Student: The target is a DUF433 domain-containing protein from Cyanophyceae.

Target sequence: MITKELRQELLTLSPEEKTEIIQLLDGINKTPEVVGGAARIRNTRIPVWSLLQSRQMGANDLEILEAYPGLTQTDLNNAWFYAETFPAEIDLAIADNQAD

Starting nanobody, numbered sequentially along the chain: DVQLVESGGGLVNPGGSLRLSCAASGRTIGIMTMGWFRQAPGKEREFVVAINWSGSTKDAVSLEGRFTISRDNAKNTVYLQINSLRPEDTAVYYCASGPPLSKGPSVYPEDYPYWGQGTLVTVSS

The predicted pose of the binder on its target:
Amino acid sequence: MITKELRQELLTLSPEEKTEIIQLLDGINKTPEVVGGAARIRNTRIPVWSLLQSRQMGANDLEILEAYPGLTQTDLNNAWFYAETFPAEIDLAIADNQAD
Amino acid sequence: DVQLVESGGGLVNPGGSLRLSCAASGRTIGIMTMGWFRQAPGKEREFVVAINWSGSTKDAVSLEGRFTISRDNAKNTVYLQINSLRPEDTAVYYCASGPPLSKGPSVYPEDYPYWGQGTLVTVSS
Repeated sequence: MITKELRQELLTLSPEEKTEIIQLLDGINKTPEVVGGAARIRNTRIPVWSLLQSRQMGANDLEILEAYPGLTQTDLNNAWFYAETFPAEIDLAIADNQAD
Repeated sequence: DVQLVESGGGLVNPGGSLRLSCAASGRTIGIMTMGWFRQAPGKEREFVVAINWSGSTKDAVSLEGRFTISRDNAKNTVYLQINSLRPEDTAVYYCASGPPLSKGPSVYPEDYPYWGQGTLVTVSS
């Protein structure tokens, strides 16, 4: 259940802001038992941490879109925003997936 | 666009060894997971072995370690070493590439968007 305060703030959004938020909320999901509950792009099995790792290895957005076919630039923009918002979560996920 | 070309297939005797190559084109395979799959006549495509970008590997337990993958990022090439060949290893061998999606390399064909055309390995009976 979202808080009363959050509900009130959402009602103040402009039409453009509402569209941006819906695209973000539809664009990043966390589902138990799908890729270990990691934040993922839309309903794909592509975790945000994997995209961030590719970027850290020096890949630019065009190279990432080639490596991850079926993604769009909007998907990458959502992933970058998510990682900026939750950097500790993404850093931990990258570290966990590099560990032997 | 990633293109993969396998080579090195042929006729071999039982107990022999063979090394397959997979040359990749396009962007570097250094950020990708690379895998080998095979398909025997009348059977479904099955996982053989894969290697992720960090060098971590996974092989099919049923193949008892007879299949070893390696990669040479400078040459954009992946290799499959097949030892102790058996007649049941007769198949078309496919190289595949896909993004890193989990800690270890994926065993699932649906995680590999790019595929080579395959190279035939025949083990005489």

Tutor: Nothing here is measured: all structures and effects on binding are predictions.

Student: Would P99Y make the binder better?

Tutor: Probably not; it looks far worse. The binder's P99, in CDR3, rests against target Y68, and with tyrosine there the complex cannot be modelled reliably. The larger ring may not fit, or the loop may need proline's rigidity.

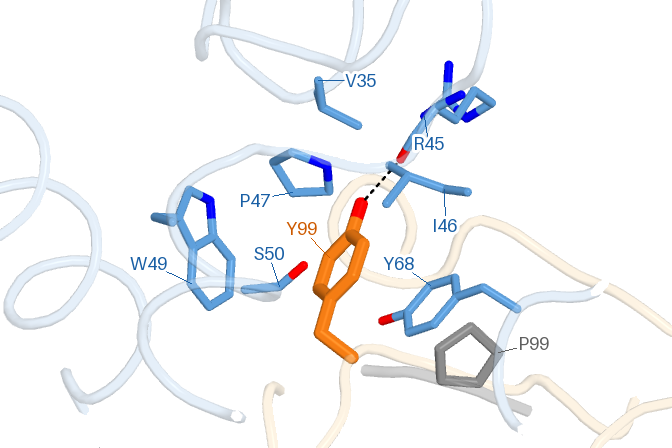
Binder replacement P99Y near target I46, P47 and Y68, with the old side chain gray, the new one orange and target residues blue. Here and below, any dashes link polar atoms that lie close in one sampled model; some don't hold up in repeat predictions, and the text doesn't count them.

Student: Is R27I+P100R+L101I expected to gain or lose affinity?

Tutor: It is expected to lose it. In the parent sequence, R27 of CDR1 forms a salt bridge with target E63, which isoleucine cannot do. In CDR3, P100 makes a backbone hydrogen bond to target S50, and L101 touches target I46. The variant's placement is uncertain, and no single replacement can be blamed.

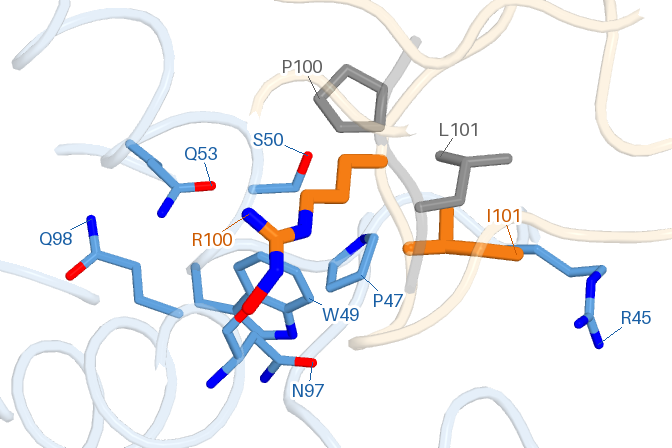
P100R and L101I near target P47, W49 and S50.

Student: Does I31V+W53L+K103H give better predicted affinity than the parent sequence?

Tutor: No, much poorer predicted affinity. The binder's I31 in CDR1 and W53 in CDR2 both lean on target M57, while K103 in CDR3 hydrogen-bonds to target N97 and A99. Shorter side chains might lose their reach, but no dependable structure emerges to check this.

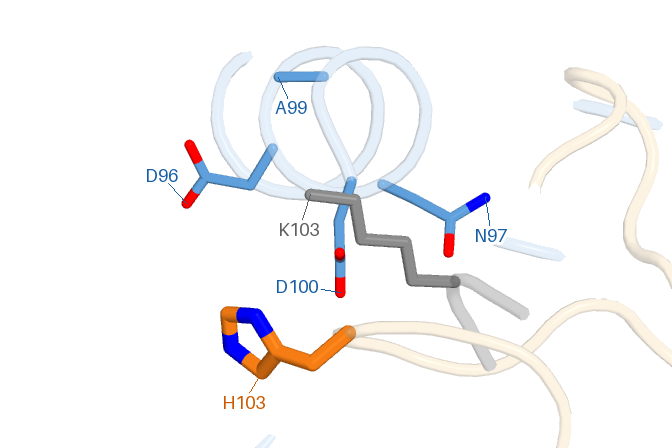
K103H near target N97, A99 and D100.

Student: What is the verdict on G26R+R27Y+L101T: tighter, looser or the same?

Tutor: Much looser, by prediction. The binder's G26 only grazes target E66. Moving the positive charge there from position 27 gives up the original salt bridge, and threonine offers target I46 less hydrophobic surface than leucine. Either could matter; the binding mode is unresolved.

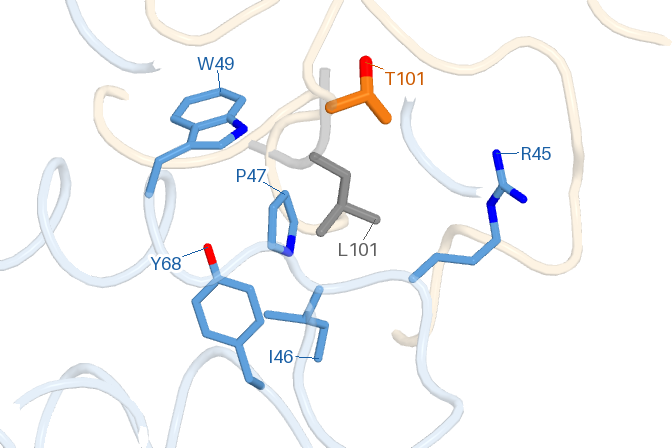
L101T near target I46 and P47.

Student: Does M32Y+S54G hurt binding?

Tutor: Yes, it is predicted to hurt badly, leaving no trustworthy complex. The binder's M32, in CDR1, sits against target A67, where a rigid ring may be awkward. Its S54 has no consistent partner, though glycine there could loosen CDR2.

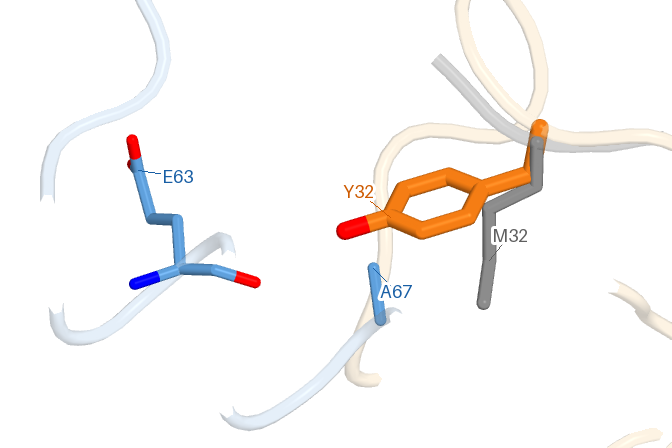
M32Y, laid onto the earlier design's pose, near target E63 and A67.

Student: Would S102L+K103Q improve the binder?

Tutor: Probably not; it looks far worse. The binder's S102 brushes target W49 and N97, and K103 lies along the target's acidic tail. Added bulk or lost positive charge could be responsible, but the model cannot place this variant with confidence.

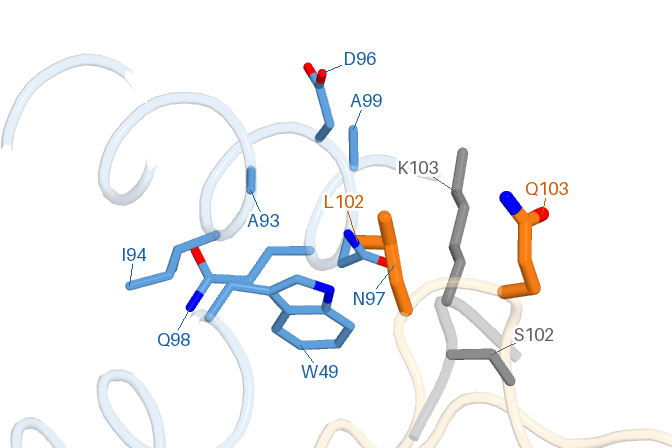
S102L and K103Q, laid onto the earlier design's pose, near target W49, N97 and A99.

Student: Is L101F predicted to gain or lose affinity?

Tutor: It is predicted to lose a great deal. Phenylalanine is hydrophobic like the leucine that meets target I46, yet no convincing complex forms. That suggests shape matters here, with a broad, flat ring fitting poorly.

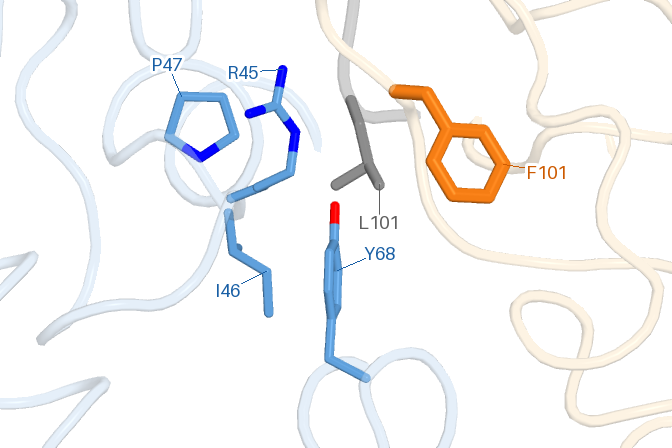
L101F near target R45, I46 and P47.

Student: Does P100Q+L101I beat the parent sequence on computed affinity?

Tutor: No, predicted affinity is about equal. The binder shifts: Q100 keeps the backbone bond to target S50 and reaches W49, while I101 meets target V35 and P47 instead of I46. Gains around binder I31 seem to offset lost contacts with target E66, P69 and A99. The parent sequence stays.

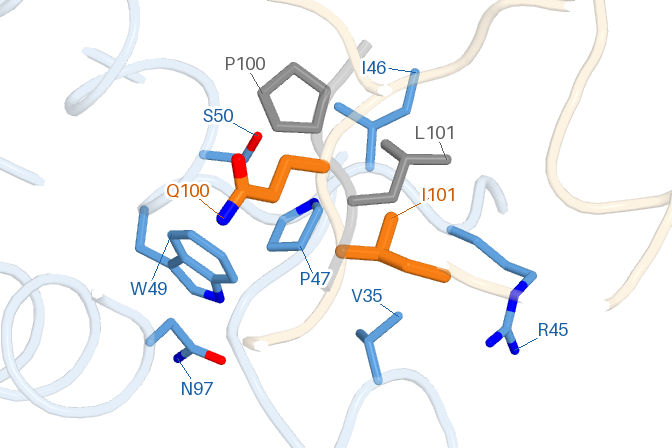
P100Q and L101I near target V35, P47, W49 and S50.

Student: Is R27K+W53Y tighter, looser or the same?

Tutor: Tighter, in the prediction. Binder K27 keeps the salt bridge to target E63, though the backbone bond to E66 goes. Binder Y53 still lies against target Q53 and M57, and adds hydrogen bonds to Q53 and the backbone of target A99. Binder I31 also gains target S54, A59 and A67. The new polar bonds may help, though neither replacement is isolated. This becomes the parent sequence.

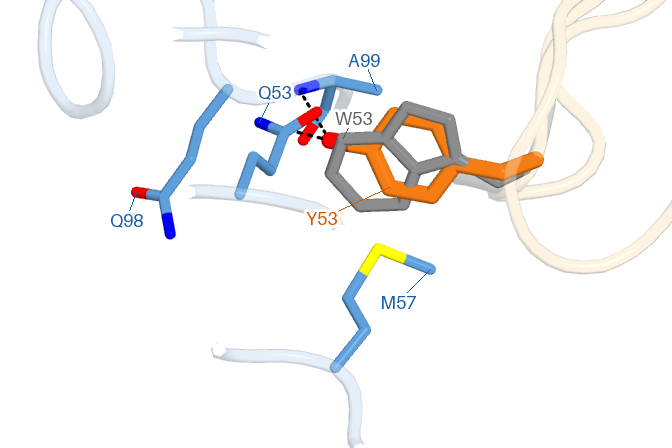
W53Y near target Q53, M57 and A99.

Student: Does Y53M+L101F+Y114F harm binding?

Tutor: Yes, severe harm is predicted, with no settled binding mode. Methionine lacks the hydroxyl of binder Y53, and phenylalanine lacks that of Y114, a CDR3 residue hydrogen-bonded to the backbone of target P69. But L101F was damaging alone earlier and might account for the whole loss.

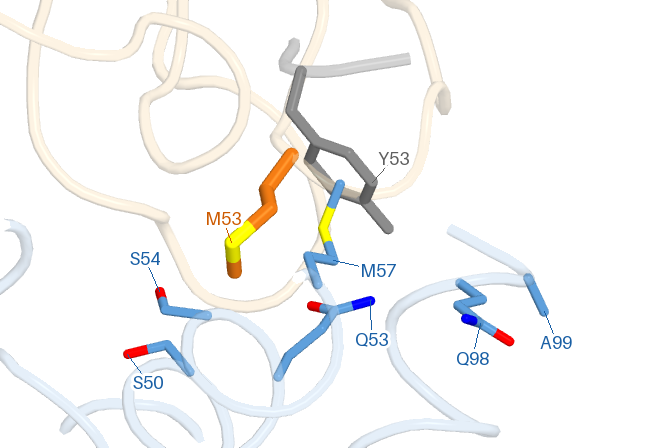
Y53M near target Q53, M57 and A99.

Student: Would G26D+S102W+K103Y make a better binder?

Tutor: Probably not; it looks far worse. The replacements put a negative charge near target E66 and bulky rings near target W49 and N97, where serine and lysine sat. Repulsion and crowding are both plausible, but the structure is too uncertain to tell.

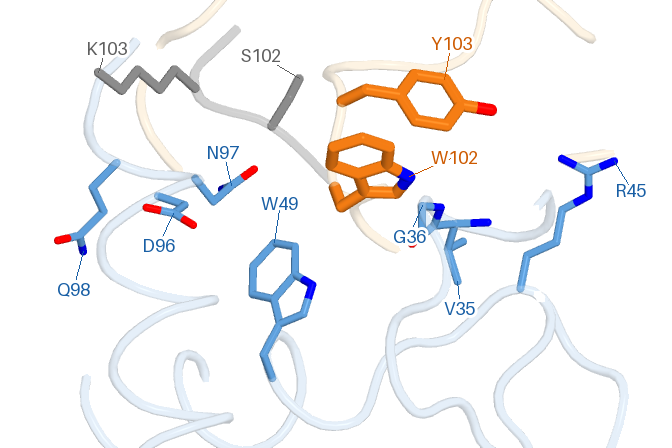
S102W and K103Y near target W49, N97 and Q98.

Student: Is M32W predicted to gain or lose affinity?

Tutor: A sharp loss is predicted. Binder M32 now nestles against target A67 and Y68, and tryptophan yields no reliable fit. Together with the earlier variant containing M32Y, this suggests a slim, flexible side chain suits the spot better than an aromatic one.

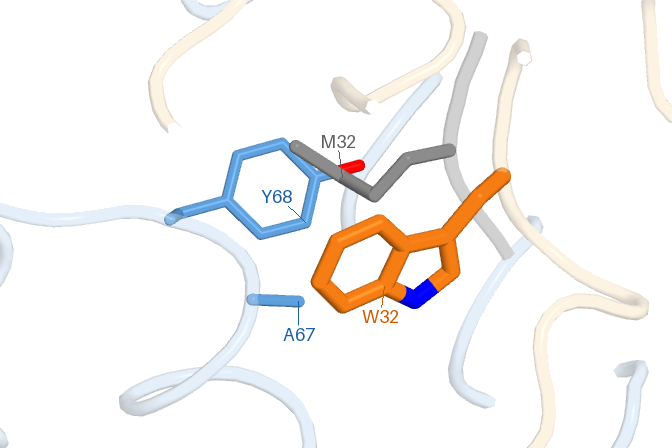
M32W near target A67 and Y68.

Student: Does P99G offer better modelled affinity than the parent sequence?

Tutor: No, far poorer affinity is expected, and the binder's position becomes unclear. In this parent, P99 contacts target I46, P47 and Y68. Glycine removes that surface and frees the backbone. Since tyrosine also fared badly, proline's compact, rigid ring seems to be what counts.

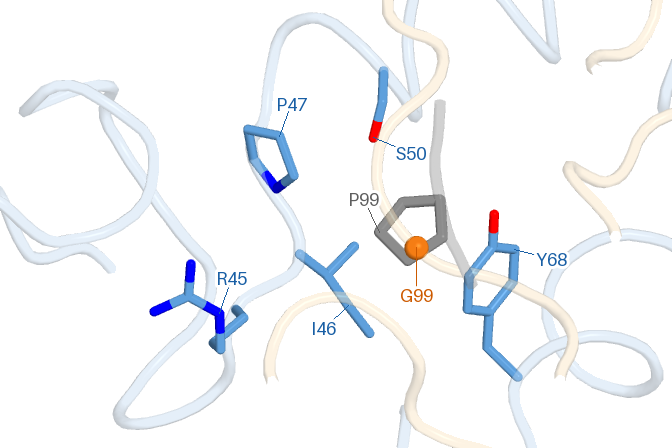
P99G near target I46, P47 and Y68.

Student: Tighter, looser or the same for G30T+S54T+S102E?

Tutor: Predicted to be much looser. These binder residues only skim the target: G30 at M57, S54 at A99, and S102 at W49 and N97. Such faint contacts don't explain the loss, and the variant gives no firm structure to inspect.

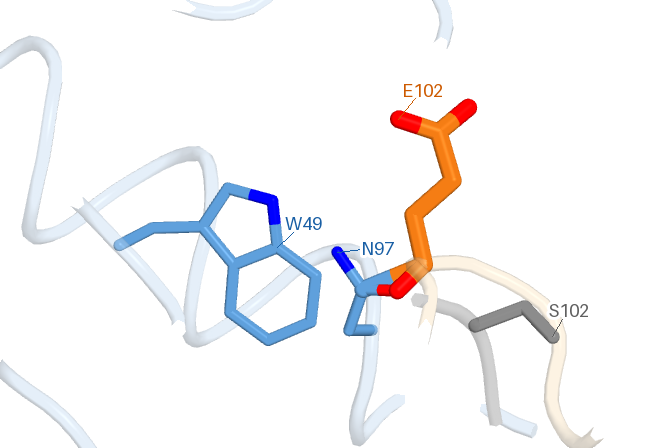
S102E near target W49 and N97.

Student: Does Y53Q hurt binding?

Tutor: No, it is predicted to help. The binder's new glutamine keeps the hydrogen bond to the target's own Q53 and still lies against Q53 and M57, though the bond to target A99 goes. Elsewhere, binder S56 bonds to target D100 and binder P100 gains target W49 and Y68, while bonds to target R45 and P69 are lost. An aromatic ring appears unnecessary; a slimmer polar side chain may let the loops settle better. This is the new parent sequence.

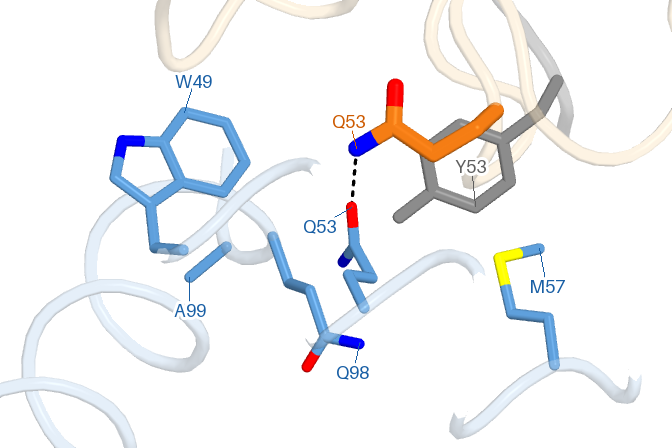
Y53Q near target Q53, M57 and A99.

Student: Would K27P+I31F+Y114V make the binder better?

Tutor: Probably, yes. Binder K27 was touching target A59 and E63, by now without a salt bridge; proline lies along E63, E66 and A67. F31 keeps isoleucine's contacts with target S54, M57, A59 and A67 and extends to I64 and Y68. V114 retains target P69 but gives up Y68, and binder S56 loses its bond. Fuller filling of the largely hydrophobic patch by F31 is a plausible cause, though the credit cannot be divided. All three carry forward.

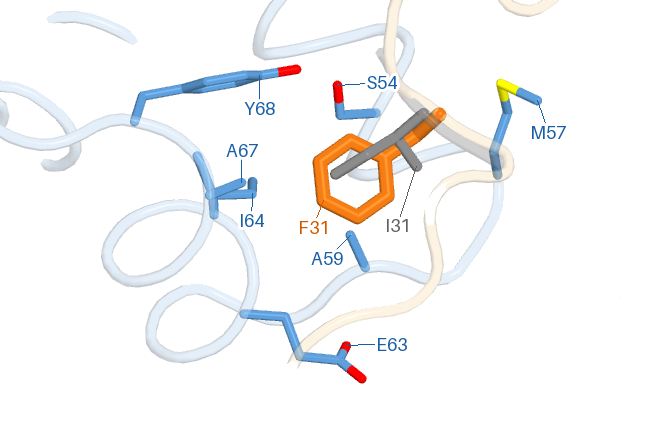
I31F near target M57, I64, A67 and Y68.

Student: Is P27V+G30L+P100R expected to gain or lose affinity?

Tutor: It is expected to lose a lot. Binder R100 adds contact with target Q98 and a hydrogen bond to the backbone of N97. However, V27 keeps only target A67, L30 still hardly reaches target M57, and F31 slips off target S54, A67 and Y68. The disturbance of CDR1 seems to outweigh the new bond.

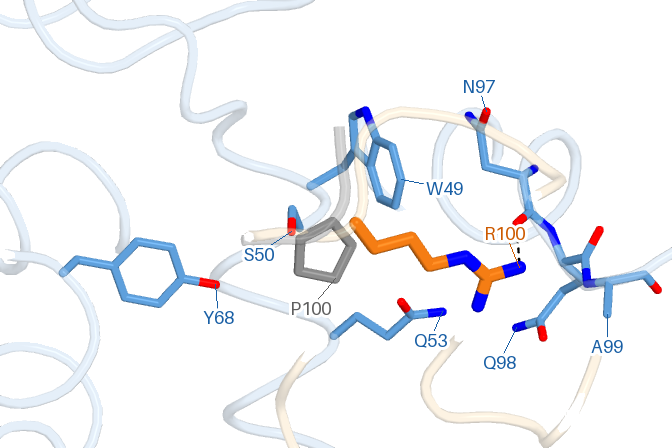
P100R near target W49, S50, N97 and Q98.

Student: Does K103S improve on the parent sequence's predicted affinity?

Tutor: No, predicted affinity is poorer. Serine keeps the backbone bond and contact with target N97 but no longer reaches Q98, and a new contact between binder L101 and target R45 does not compensate. Lysine's length probably helps, and perhaps its charge, given target D96 and D100 nearby.

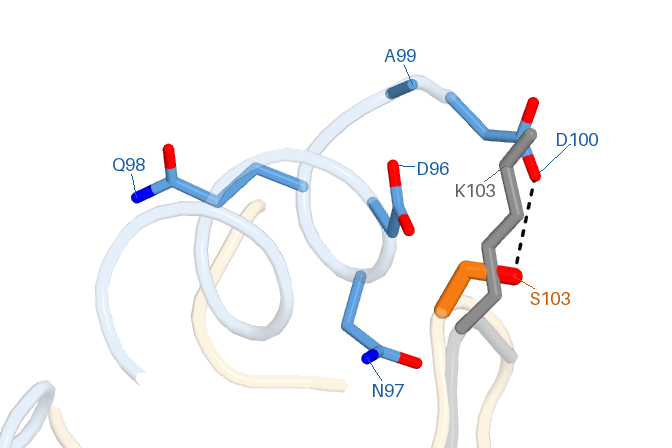
K103S near target D96, N97, Q98 and D100.

Student: And the verdict on F31P+P100N?

Tutor: Much looser, as modelled. Binder P31 touches only target S54, abandoning M57, A59, I64, A67 and Y68. N100 keeps the backbone bond to target S50 but loses W49. Emptying the patch that phenylalanine filled is the likelier cause, although the replacements come together.

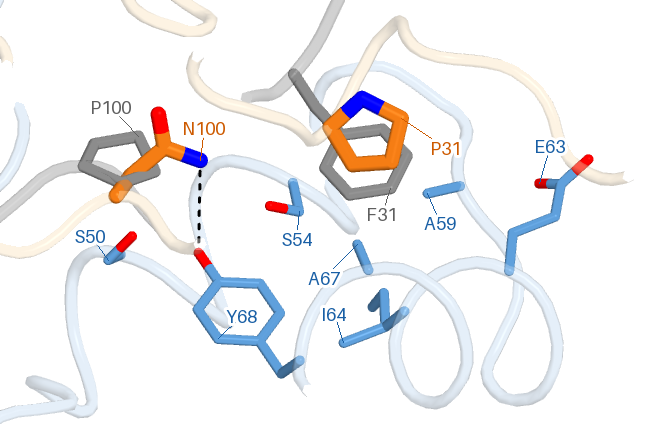
F31P and P100N near target S50, S54, I64 and Y68.

Student: Which design is best overall?

Tutor: The one carrying R27P+I31F+W53Q+Y114V relative to the start. It is predicted to bind far better, with a confidently modelled interface.

Final sequence: DVQLVESGGGLVNPGGSLRLSCAASGPTIGFMTMGWFRQAPGKEREFVVAINQSGSTKDAVSLEGRFTISRDNAKNTVYLQINSLRPEDTAVYYCASGPPLSKGPSVYPEDYPVWGQGTLVTVSS

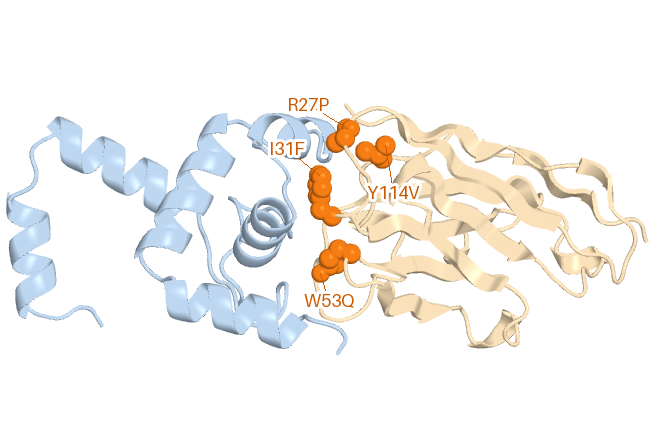
The whole final complex, with the target pale blue, the binder pale orange and side chains that differ from the start as orange spheres.

Student: So what does this target want from a binder?

Tutor: The predictions favor close hydrophobic contact from CDR1: phenylalanine at 31 across target M57, I64, A67 and Y68, flexible methionine at 32, and proline at 27, where a salt bridge appears dispensable. At binder position 53, they favor glutamine, which hydrogen-bonds to target Q53 while lying against M57.

In CDR3, they favor proline at 99 against target I46 and Y68, a branched aliphatic residue at 101 beside target P47, and long, positive lysine at 103 along target N97 and Q98. Position 100 bonds through its backbone to target S50 and tolerates glutamine, at least alongside L101I. Around the edges, binder V2 bonds to target E66, D111 pairs with target R45, and P113 and V114 cover target P69.

They disfavor tryptophan at 32, phenylalanine at 101, tyrosine or glycine at 99, and serine at 103. Shrinking residue 31 or enlarging residue 102 also looks risky, though that evidence comes only from combined replacements.